# A nanobody against a winged helix-turn-helix protein

The target is a winged helix-turn-helix domain-containing protein from Alphaproteobacteria, and the sequence used may be just one domain of it.

Target sequence: MTWTFGDFHLDPDRFLLVRRGAAVSLEPQVLALLIHLVQNHHRMVSKDEIVDVVWQGQAVSDASISSRIRSARQAVDDDGARQAVIQTVYGRGFRFVAAVSTASPHHRHDRLRARWSMRPPTR

The site combines a strand carrying Phe15 and Leu16, its neighbouring loops, and a helix carrying Pro28, Gln29 and Ala32. All structures and binding effects here are computed, not measured, and may be mistaken.

Starting nanobody: QVQLQESGGGLVQAGGSLRLSCKASGISLRFLIMTWYRQAPGKERELVALINPKGETYTVDSVKGRFTISRDNVQNTVYLEMNNLKPEDTAVYYCNAVAIPNYGSYWGQGTQVTVSS

Co-folded model of the target and the binder:
Amino acid sequence: MTWTFGDFHLDPDRFLLVRRGAAVSLEPQVLALLIHLVQNHHRMVSKDEIVDVVWQGQAVSDASISSRIRSARQAVDDDGARQAVIQTVYGRGFRFVAAVSTASPHHRHDRLRARWSMRPPTR
Amino acid sequence: QVQLQESGGGLVQAGGSLRLSCKASGISLRFLIMTWYRQAPGKERELVALINPKGETYTVDSVKGRFTISRDNVQNTVYLEMNNLKPEDTAVYYCNAVAIPNYGSYWGQGTQVTVSS
Repeated sequence: MTWTFGDFHLDPDRFLLVRRGAAVSLEPQVLALLIHLVQNHHRMVSKDEIVDVVWQGQAVSDASISSRIRSARQAVDDDGARQAVIQTVYGRGFRFVAAVSTASPHHRHDRLRARWSMRPPTR
Repeated sequence: QVQLQESGGGLVQAGGSLRLSCKASGISLRFLIMTWYRQAPGKERELVALINPKGETYTVDSVKGRFTISRDNVQNTVYLEMNNLKPEDTAVYYCNAVAIPNYGSYWGQGTQVTVSS
């Protein structure tokens, strides 16, 4: 399933974040975090859940979590003051709050996804 | 335990070619998104190319047409074929694996590529 918000396109199956036809370069853990938040945009994601996804349950500091959130915000042109894309739920976790839309890979992926970074839809 | 071992780096003249290898052990490539990153001295580590479990590839514009990522599922190995090398391609090249569906991430130790003018 491919996700769109703002001028970003997020493709979990290809493990890519694309803006304006170019891949956004970011660390794999940061992209994994972003994918998880987007896929769960309907709810808050706890700090413990983030640790399970990003660090496979290994013990980490709050500073490590905050660092990955800051990087995720930066990658999507957000920051800790605006929180226009990723909202902090103080004492609890984080929530993806930008408006998202989706496309099914089975029905439209060739037209919308075949060349996320470079090409218009088919023809 | 997932382990990645890069090889194939070295010193090469501008215009030359190298092929990097990343051999994975502990998990089949069919469950991995495999990515090449590079880090030049004084720069941030940057994405170069990736290949997903379906074999779909992406290559960044700065090396498009010169670098090709591929894989051999029998050898459980991913390759980066680098042609028409330029001095700005000089970096440590890192292989990264992301395991689907939980996105666990694993890094190799890196291999140095040096392109002389």

Numbering runs sequentially along each chain, not by an antibody scheme. Edits always belong to the binder, and each design is compared with the baseline, the best design so far.

## CDR2 and the edges of CDR3

Problem 1. Binder Tyr58 packs on target Leu16 and Ala23 and hydrogen-bonds to the Ala23 backbone, while binder Gly104 grazes target Gln56. What do p.Tyr58Phe and p.Gly104Gln do?

Solution. The design ranks about the same, so the baseline stays. Phe58 keeps the packing without the hydrogen bond, and Gln104 rests on Gln56. The hydroxyl seems dispensable, unless the new contact offsets its loss.

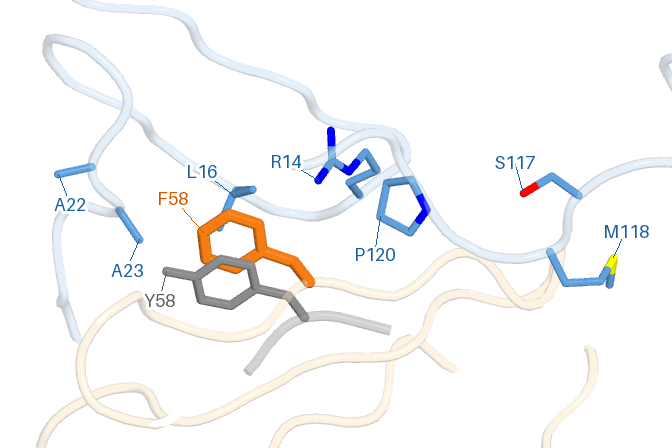
Close-up of p.Tyr58Phe near target Leu16 and Ala23, with the old side chain gray, the new one orange and target residues blue. The close-ups each come from a single predicted structure, whose polar contacts are dashed; the text goes by what most predictions agree on, which may be fewer bonds.

Problem 2. Binder Glu56 lightly touches target Arg14. How does p.Glu56Val fare alongside p.Tyr58Phe, at the Leu16 and Ala23 contact?

Solution. It is predicted to bind far more weakly. Val56 still brushes Arg14, and Phe58 packs as before. Since Phe58 was tolerated earlier, the likelier cause is losing a negative charge near the arginine.

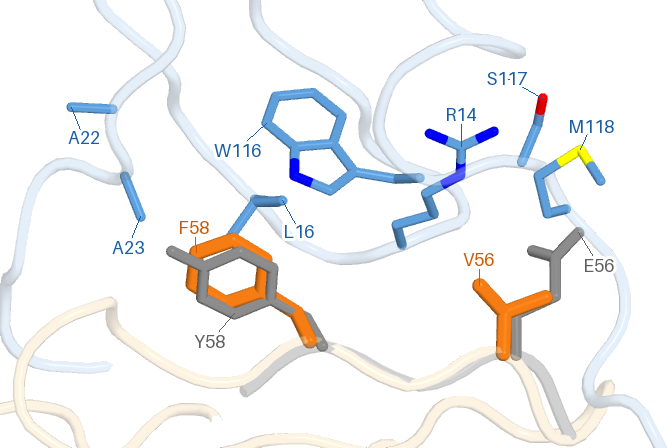
The edits p.Glu56Val and p.Tyr58Phe beside target Arg14, Leu16 and Ala23.

Problem 3. Binder Asn52 hydrogen-bonds to the backbone of target Asp13, and binder Asn102 skims target Val53. What follows from p.Asn52Leu with p.Asn102Val?

Solution. This pair ranks worse. Leu52 packs on target Arg14, and the Val102 backbone bonds to target Gln56. Leucine's side chain cannot hydrogen-bond, and the new contacts apparently fail to repay the lost link to Asp13.

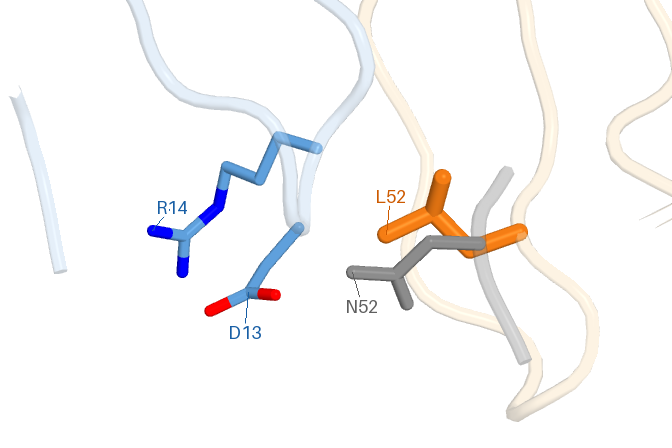
The edit p.Asn52Leu with target Asp13 and Arg14.

Problem 4. Binder Tyr58 covers target Leu16 and Ala23, and Gly104 barely reaches target Gln56. What about p.Tyr58Asp with p.Gly104Leu?

Solution. Predicted binding is weaker. Asp58 forms salt bridges with target Arg14 and Arg113 and still touches Leu16, but leaves Ala23. Leu104 packs on Gln56. Exposed charge pairs may be a poor substitute for a ring on nonpolar surface.

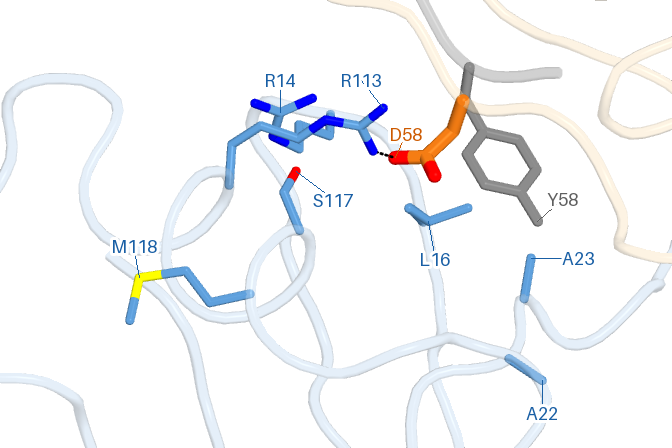
The edit p.Tyr58Asp among target Arg14, Leu16, Ala23 and Arg113.

Problem 5. Binder Leu50 sits on target Leu16, and Ser105 grazes target Pro28 and Gln29. How do p.Leu50Met and p.Ser105Gln perform?

Solution. The design ranks worse. Met50 adds contact with target Arg14, and Gln105 packs on Pro28 and Gln29 and bonds to their backbones. However, the pose shifts, and binder Tyr37 loses its hydrogen bond to the target Leu26 backbone. The longer side chains may be displacing the binder.

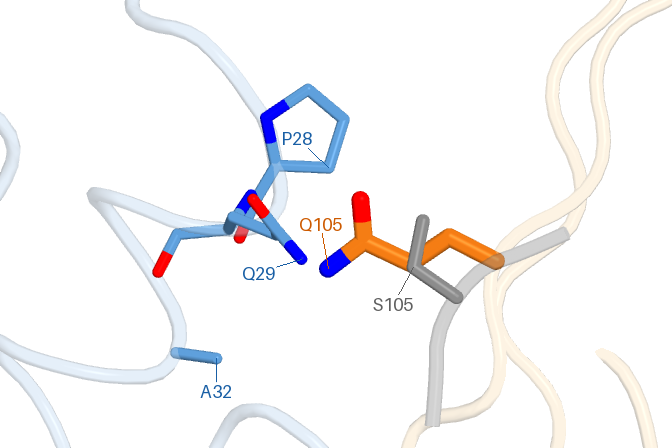
The edit p.Ser105Gln against target Pro28, Gln29 and Ala32.

Problem 6. Binder Lys54 has no steady contact, and Glu56 lies at the edge of target Arg14. What happens with p.Lys54Arg and p.Glu56Arg?

Solution. The model predicts weaker binding. Arg54 only brushes target Asp13, while Arg56 brings positive charge close to Arg14. Repulsion is plausible, and the result fits a preference for an acid at 56.

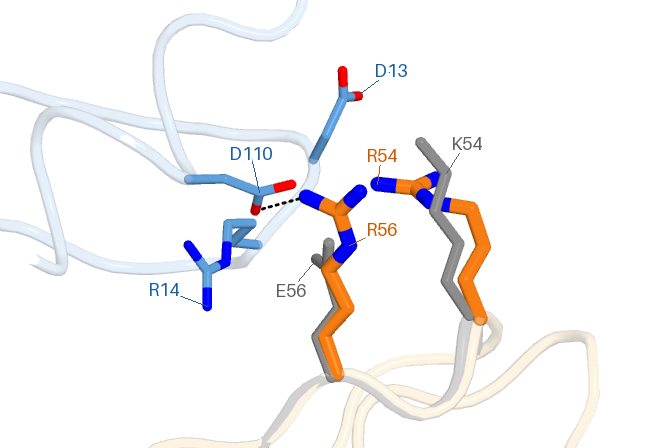
The edits p.Lys54Arg and p.Glu56Arg near target Asp13 and Arg14.

Problem 7. Binder Asn52 and Tyr58 bond to the target backbone at Asp13 and Ala23, respectively. Where do p.Asn52Tyr and p.Tyr58Gln lead?

Solution. The result ranks far worse, with no reliable pose from which to read contacts. Added bulk at 52, the missing ring at 58, or both could be responsible.

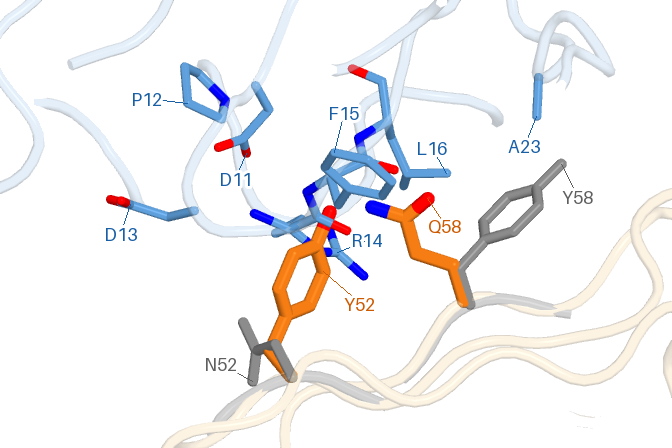
The edits p.Asn52Tyr and p.Tyr58Gln laid onto the earlier pose, near target Asp13, Leu16 and Ala23.

## The contacts around target Phe15 and Leu16

Problem 8. Binder Tyr103 packs on target Phe15, Ala32 and Ile35, and Ser105 skims target Pro28 and Gln29. What do p.Tyr103Trp and p.Ser105Gln bring?

Solution. Together they rank worse. Trp103 keeps Phe15 and Ile35, trades Ala32 for target Pro12, and bonds through its backbone to target Gln56. Gln105 again packs and hydrogen-bonds at Pro28 and Gln29. Despite these contacts, the larger residues may fit less comfortably.

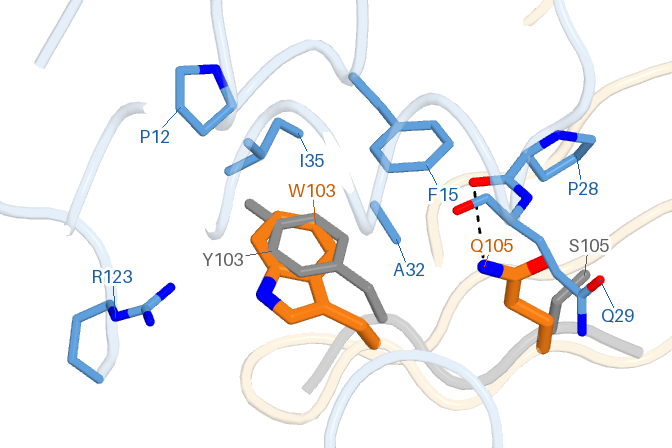
The edits p.Tyr103Trp and p.Ser105Gln with target Pro12, Phe15, Pro28, Gln29 and Ile35.

Problem 9. Binder Tyr58 lies on target Leu16 and Ala23, and Tyr103 on target Phe15, Ala32 and Ile35. What is the effect of p.Tyr58Ser with p.Tyr103Ser?

Solution. Binding is predicted to be far weaker, and the binder cannot be placed with confidence. Removing both rings probably sacrifices too much packing, though this does not show that each is needed.

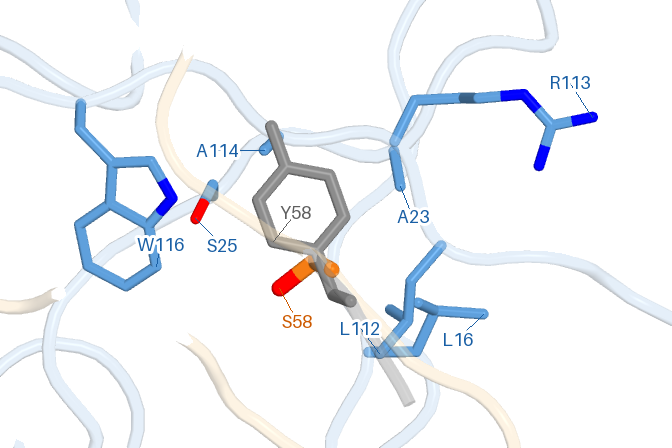
The edit p.Tyr58Ser with target Leu16, Ala23 and Ser25.

Problem 10. Binder Val98 rests on target Phe15, and Tyr58 on target Leu16 and Ala23. How does p.Tyr58His fare with p.Val98Tyr?

Solution. It ranks far worse and yields no dependable pose. Tyrosine may crowd Phe15, while histidine offers Leu16 a smaller, more polar ring.

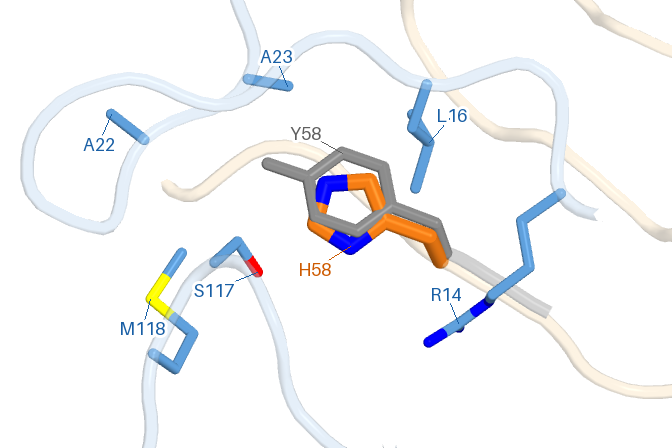
The edit p.Tyr58His laid onto the earlier pose, beside target Leu16 and Ala23.

Problem 11. Binder Asn52 bonds to the target Asp13 backbone, and Tyr58 to that of Ala23. What comes of p.Asn52Arg with p.Tyr58Phe?

Solution. Weaker binding is predicted. Arg52 packs on target Arg14 without bonding to Asp13, and Phe58 touches target Leu16, Ala23 and Trp116. As with leucine at 52, the missing backbone bond is a likely cost.

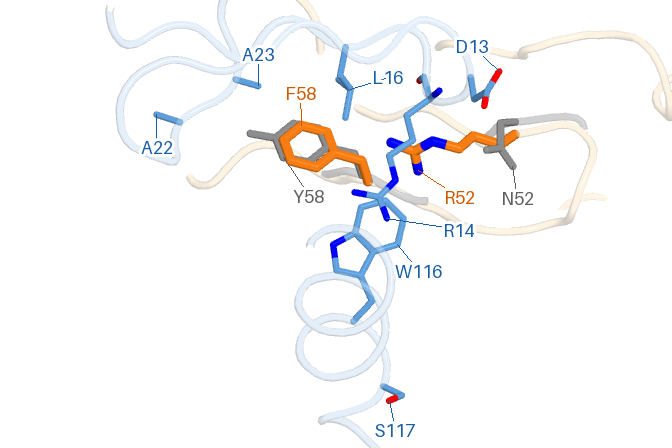
The edits p.Asn52Arg and p.Tyr58Phe near target Asp13, Arg14, Leu16 and Trp116.

## CDR3 along the helix, with CDR2

Problem 12. Binder Ile100 makes no lasting contact, and Ser105 just reaches target Pro28 and Gln29. What do p.Ile100Leu and p.Ser105Asn change?

Solution. The design ranks better, and both edits enter the baseline. Asn105 packs on Gln29, while Leu100 stays off the target. Asparagine may fill space that serine leaves without glutamine's extra length, though an indirect effect of Leu100 remains possible.

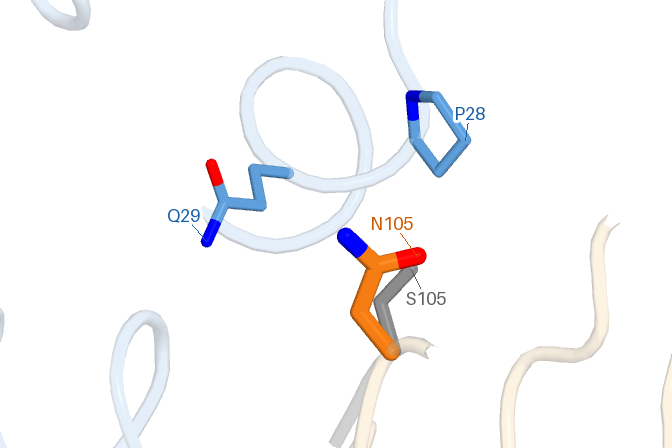
The edit p.Ser105Asn beside target Pro28 and Gln29.

Problem 13. Binder Tyr58 contacts target Leu16 and Ala23, and Gly104 grazes target Gln56. How do p.Tyr58His and p.Gly104Tyr compare with the baseline?

Solution. They rank worse. His58 keeps the packing but not the hydrogen bond, and Tyr104 leans on Gln56. Binder Tyr37 loses its bond to target Leu26, and binder Leu47 its packing on target Ser25, suggesting that the edits unsettle the framework's fit.

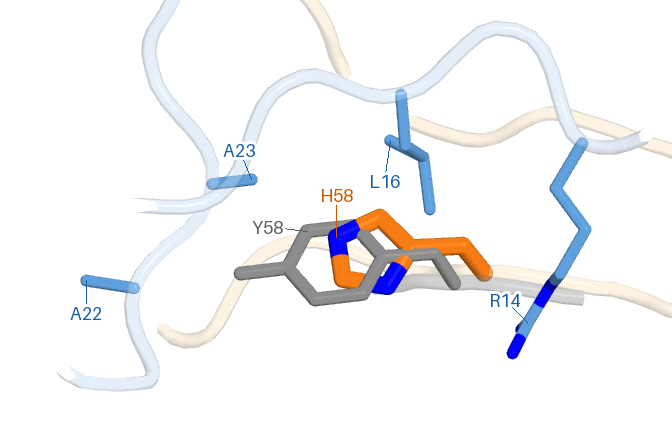
The edit p.Tyr58His with target Arg14, Leu16 and Ala23.

Problem 14. Binder Asn52 bonds to the target Asp13 backbone, and Asn105 packs on target Gln29. What results from p.Asn52Phe and p.Asn105Asp?

Solution. The design is predicted to bind far more weakly, and its pose is uncertain. Phenylalanine cannot supply the bond at 52, and aspartate adds a charge that may lack a partner. Either could contribute.

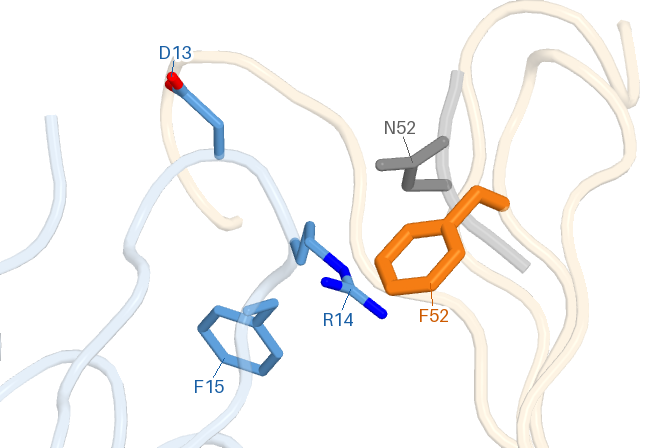
The edit p.Asn52Phe near target Asp13, Arg14 and Phe15.

Problem 15. Binder Thr59 has no steady contact. Tyr103 packs on target Phe15, Ala32 and Ile35, and its backbone now bonds to target Gln56. What about p.Thr59Glu with p.Tyr103Asn?

Solution. Tighter binding is predicted, and this becomes the baseline. Asn103 gives up Phe15 and Ile35, keeps Ala32 and Gln56, and gains a hydrogen bond to the target Val53 backbone. That bond may outweigh the ring's packing. Glu59 finds no steady partner, but its charge could suit this arginine-rich target.

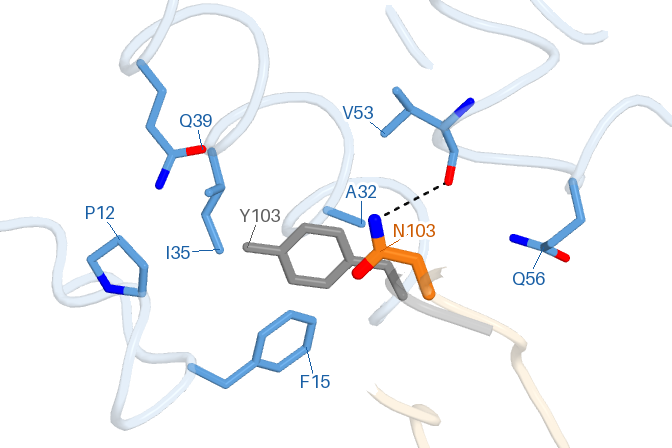
The edit p.Tyr103Asn among target Phe15, Ala32, Ile35, Val53 and Gln56.

## Binder residues facing the strand

Problem 16. Binder Leu50 packs on target Leu16, and Val98 on target Phe15. How do p.Leu50Ile and p.Val98Asp fare?

Solution. They rank far worse, leaving no trustworthy pose. Burying a charge against Phe15 seems the larger penalty, although isoleucine's shape could also matter.

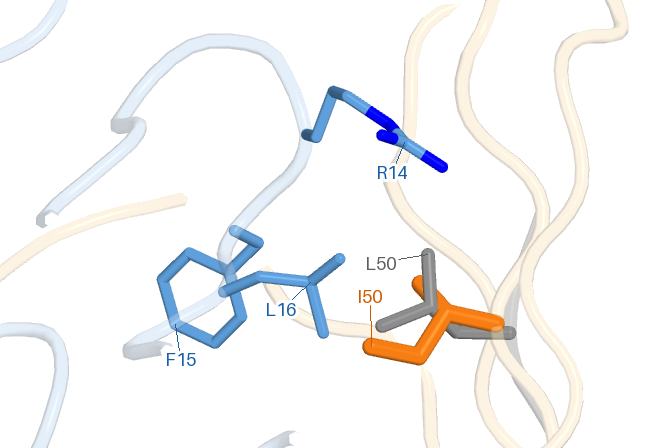
The edit p.Leu50Ile laid onto the earlier pose, with target Phe15 and Leu16.

Problem 17. Binder Leu50 meets target Leu16, and Asn105 meets target Gln29. What follows from p.Leu50Met with p.Asn105Ser?

Solution. Predicted binding is far weaker. Met50 again spans target Arg14 and Leu16, while Ser105 only brushes target Pro28, Gln29 and Gln56. The result fits both a benefit from Asn105 and a poor fit for methionine, without separating them.

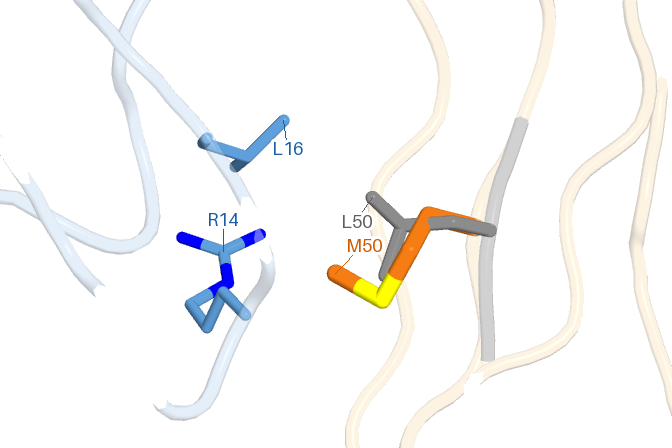
The edit p.Leu50Met near target Arg14 and Leu16, with the old binder laid onto the new pose.

Problem 18. Binder Leu50 and Tyr58 both pack on target Leu16, and Tyr58 also touches and bonds to Ala23. What do p.Leu50Val and p.Tyr58Phe do?

Solution. The design ranks better, and both edits are kept. Val50 retains Leu16, Phe58 packs on target Leu16, Ala23 and Trp116, and binder Glu59 gains a salt bridge with target Arg119. The shorter valine may let this region settle closer, though neither edit is tested alone.

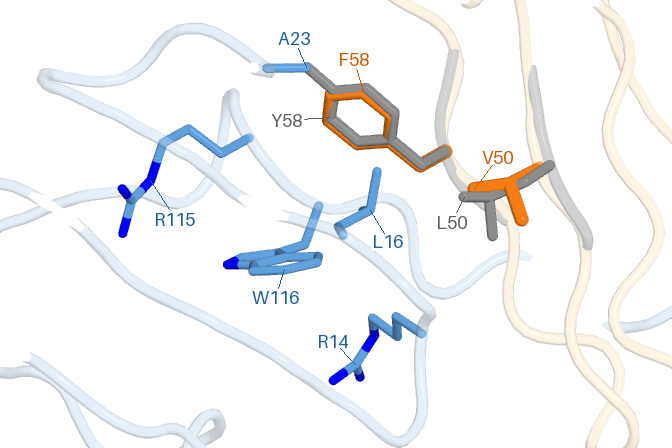
The edits p.Leu50Val and p.Tyr58Phe with target Leu16, Ala23 and Trp116, the old binder laid onto the new pose.

## What the target asks of a binder

Design 18 is the best overall. It ranks far better than the start, has a confidently predicted interface, and carries p.Leu50Val, p.Tyr58Phe, p.Thr59Glu, p.Ile100Leu, p.Tyr103Asn and p.Ser105Asn.

Final nanobody: QVQLQESGGGLVQAGGSLRLSCKASGISLRFLIMTWYRQAPGKERELVAVINPKGETFEVDSVKGRFTISRDNVQNTVYLEMNNLKPEDTAVYYCNAVALPNNGNYWGQGTQVTVSS

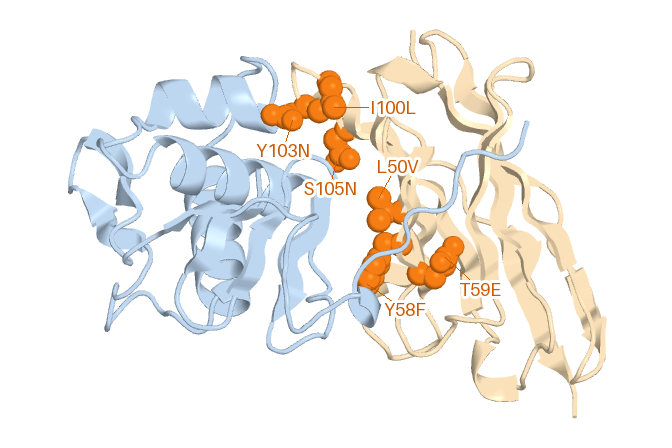
The final complex, with the target pale blue, the binder pale orange and side chains that differ from the start as orange spheres.

The predictions favor nonpolar cover for the target's strand: binder Ile33 and Val98 on Phe15, and a compact Val50 with an aromatic Phe58 on Leu16. Around these, they favor asparagines at binder positions 52, 103 and 105, meeting the target's Asp13 backbone, Val53 backbone and Gln29. Binder Glu56 and Glu59 finish in salt bridges with target Arg14 and Arg119.

Several contacts are never edited, so their worth is untested. These include binder Tyr37, Asn96 and Trp107 on target Pro28, binder Arg45 with target Glu27, and binder Leu47 with target Ser25.

Because the edits come in pairs, each preference is an inference. The predictions argue against replacing binder Asn52 or Glu56, and against polar substitutes at 58, charge or bulk at 98, methionine at 50 and glutamine at 105. They also discourage extra contacts that come at the expense of the framework's seating on the target.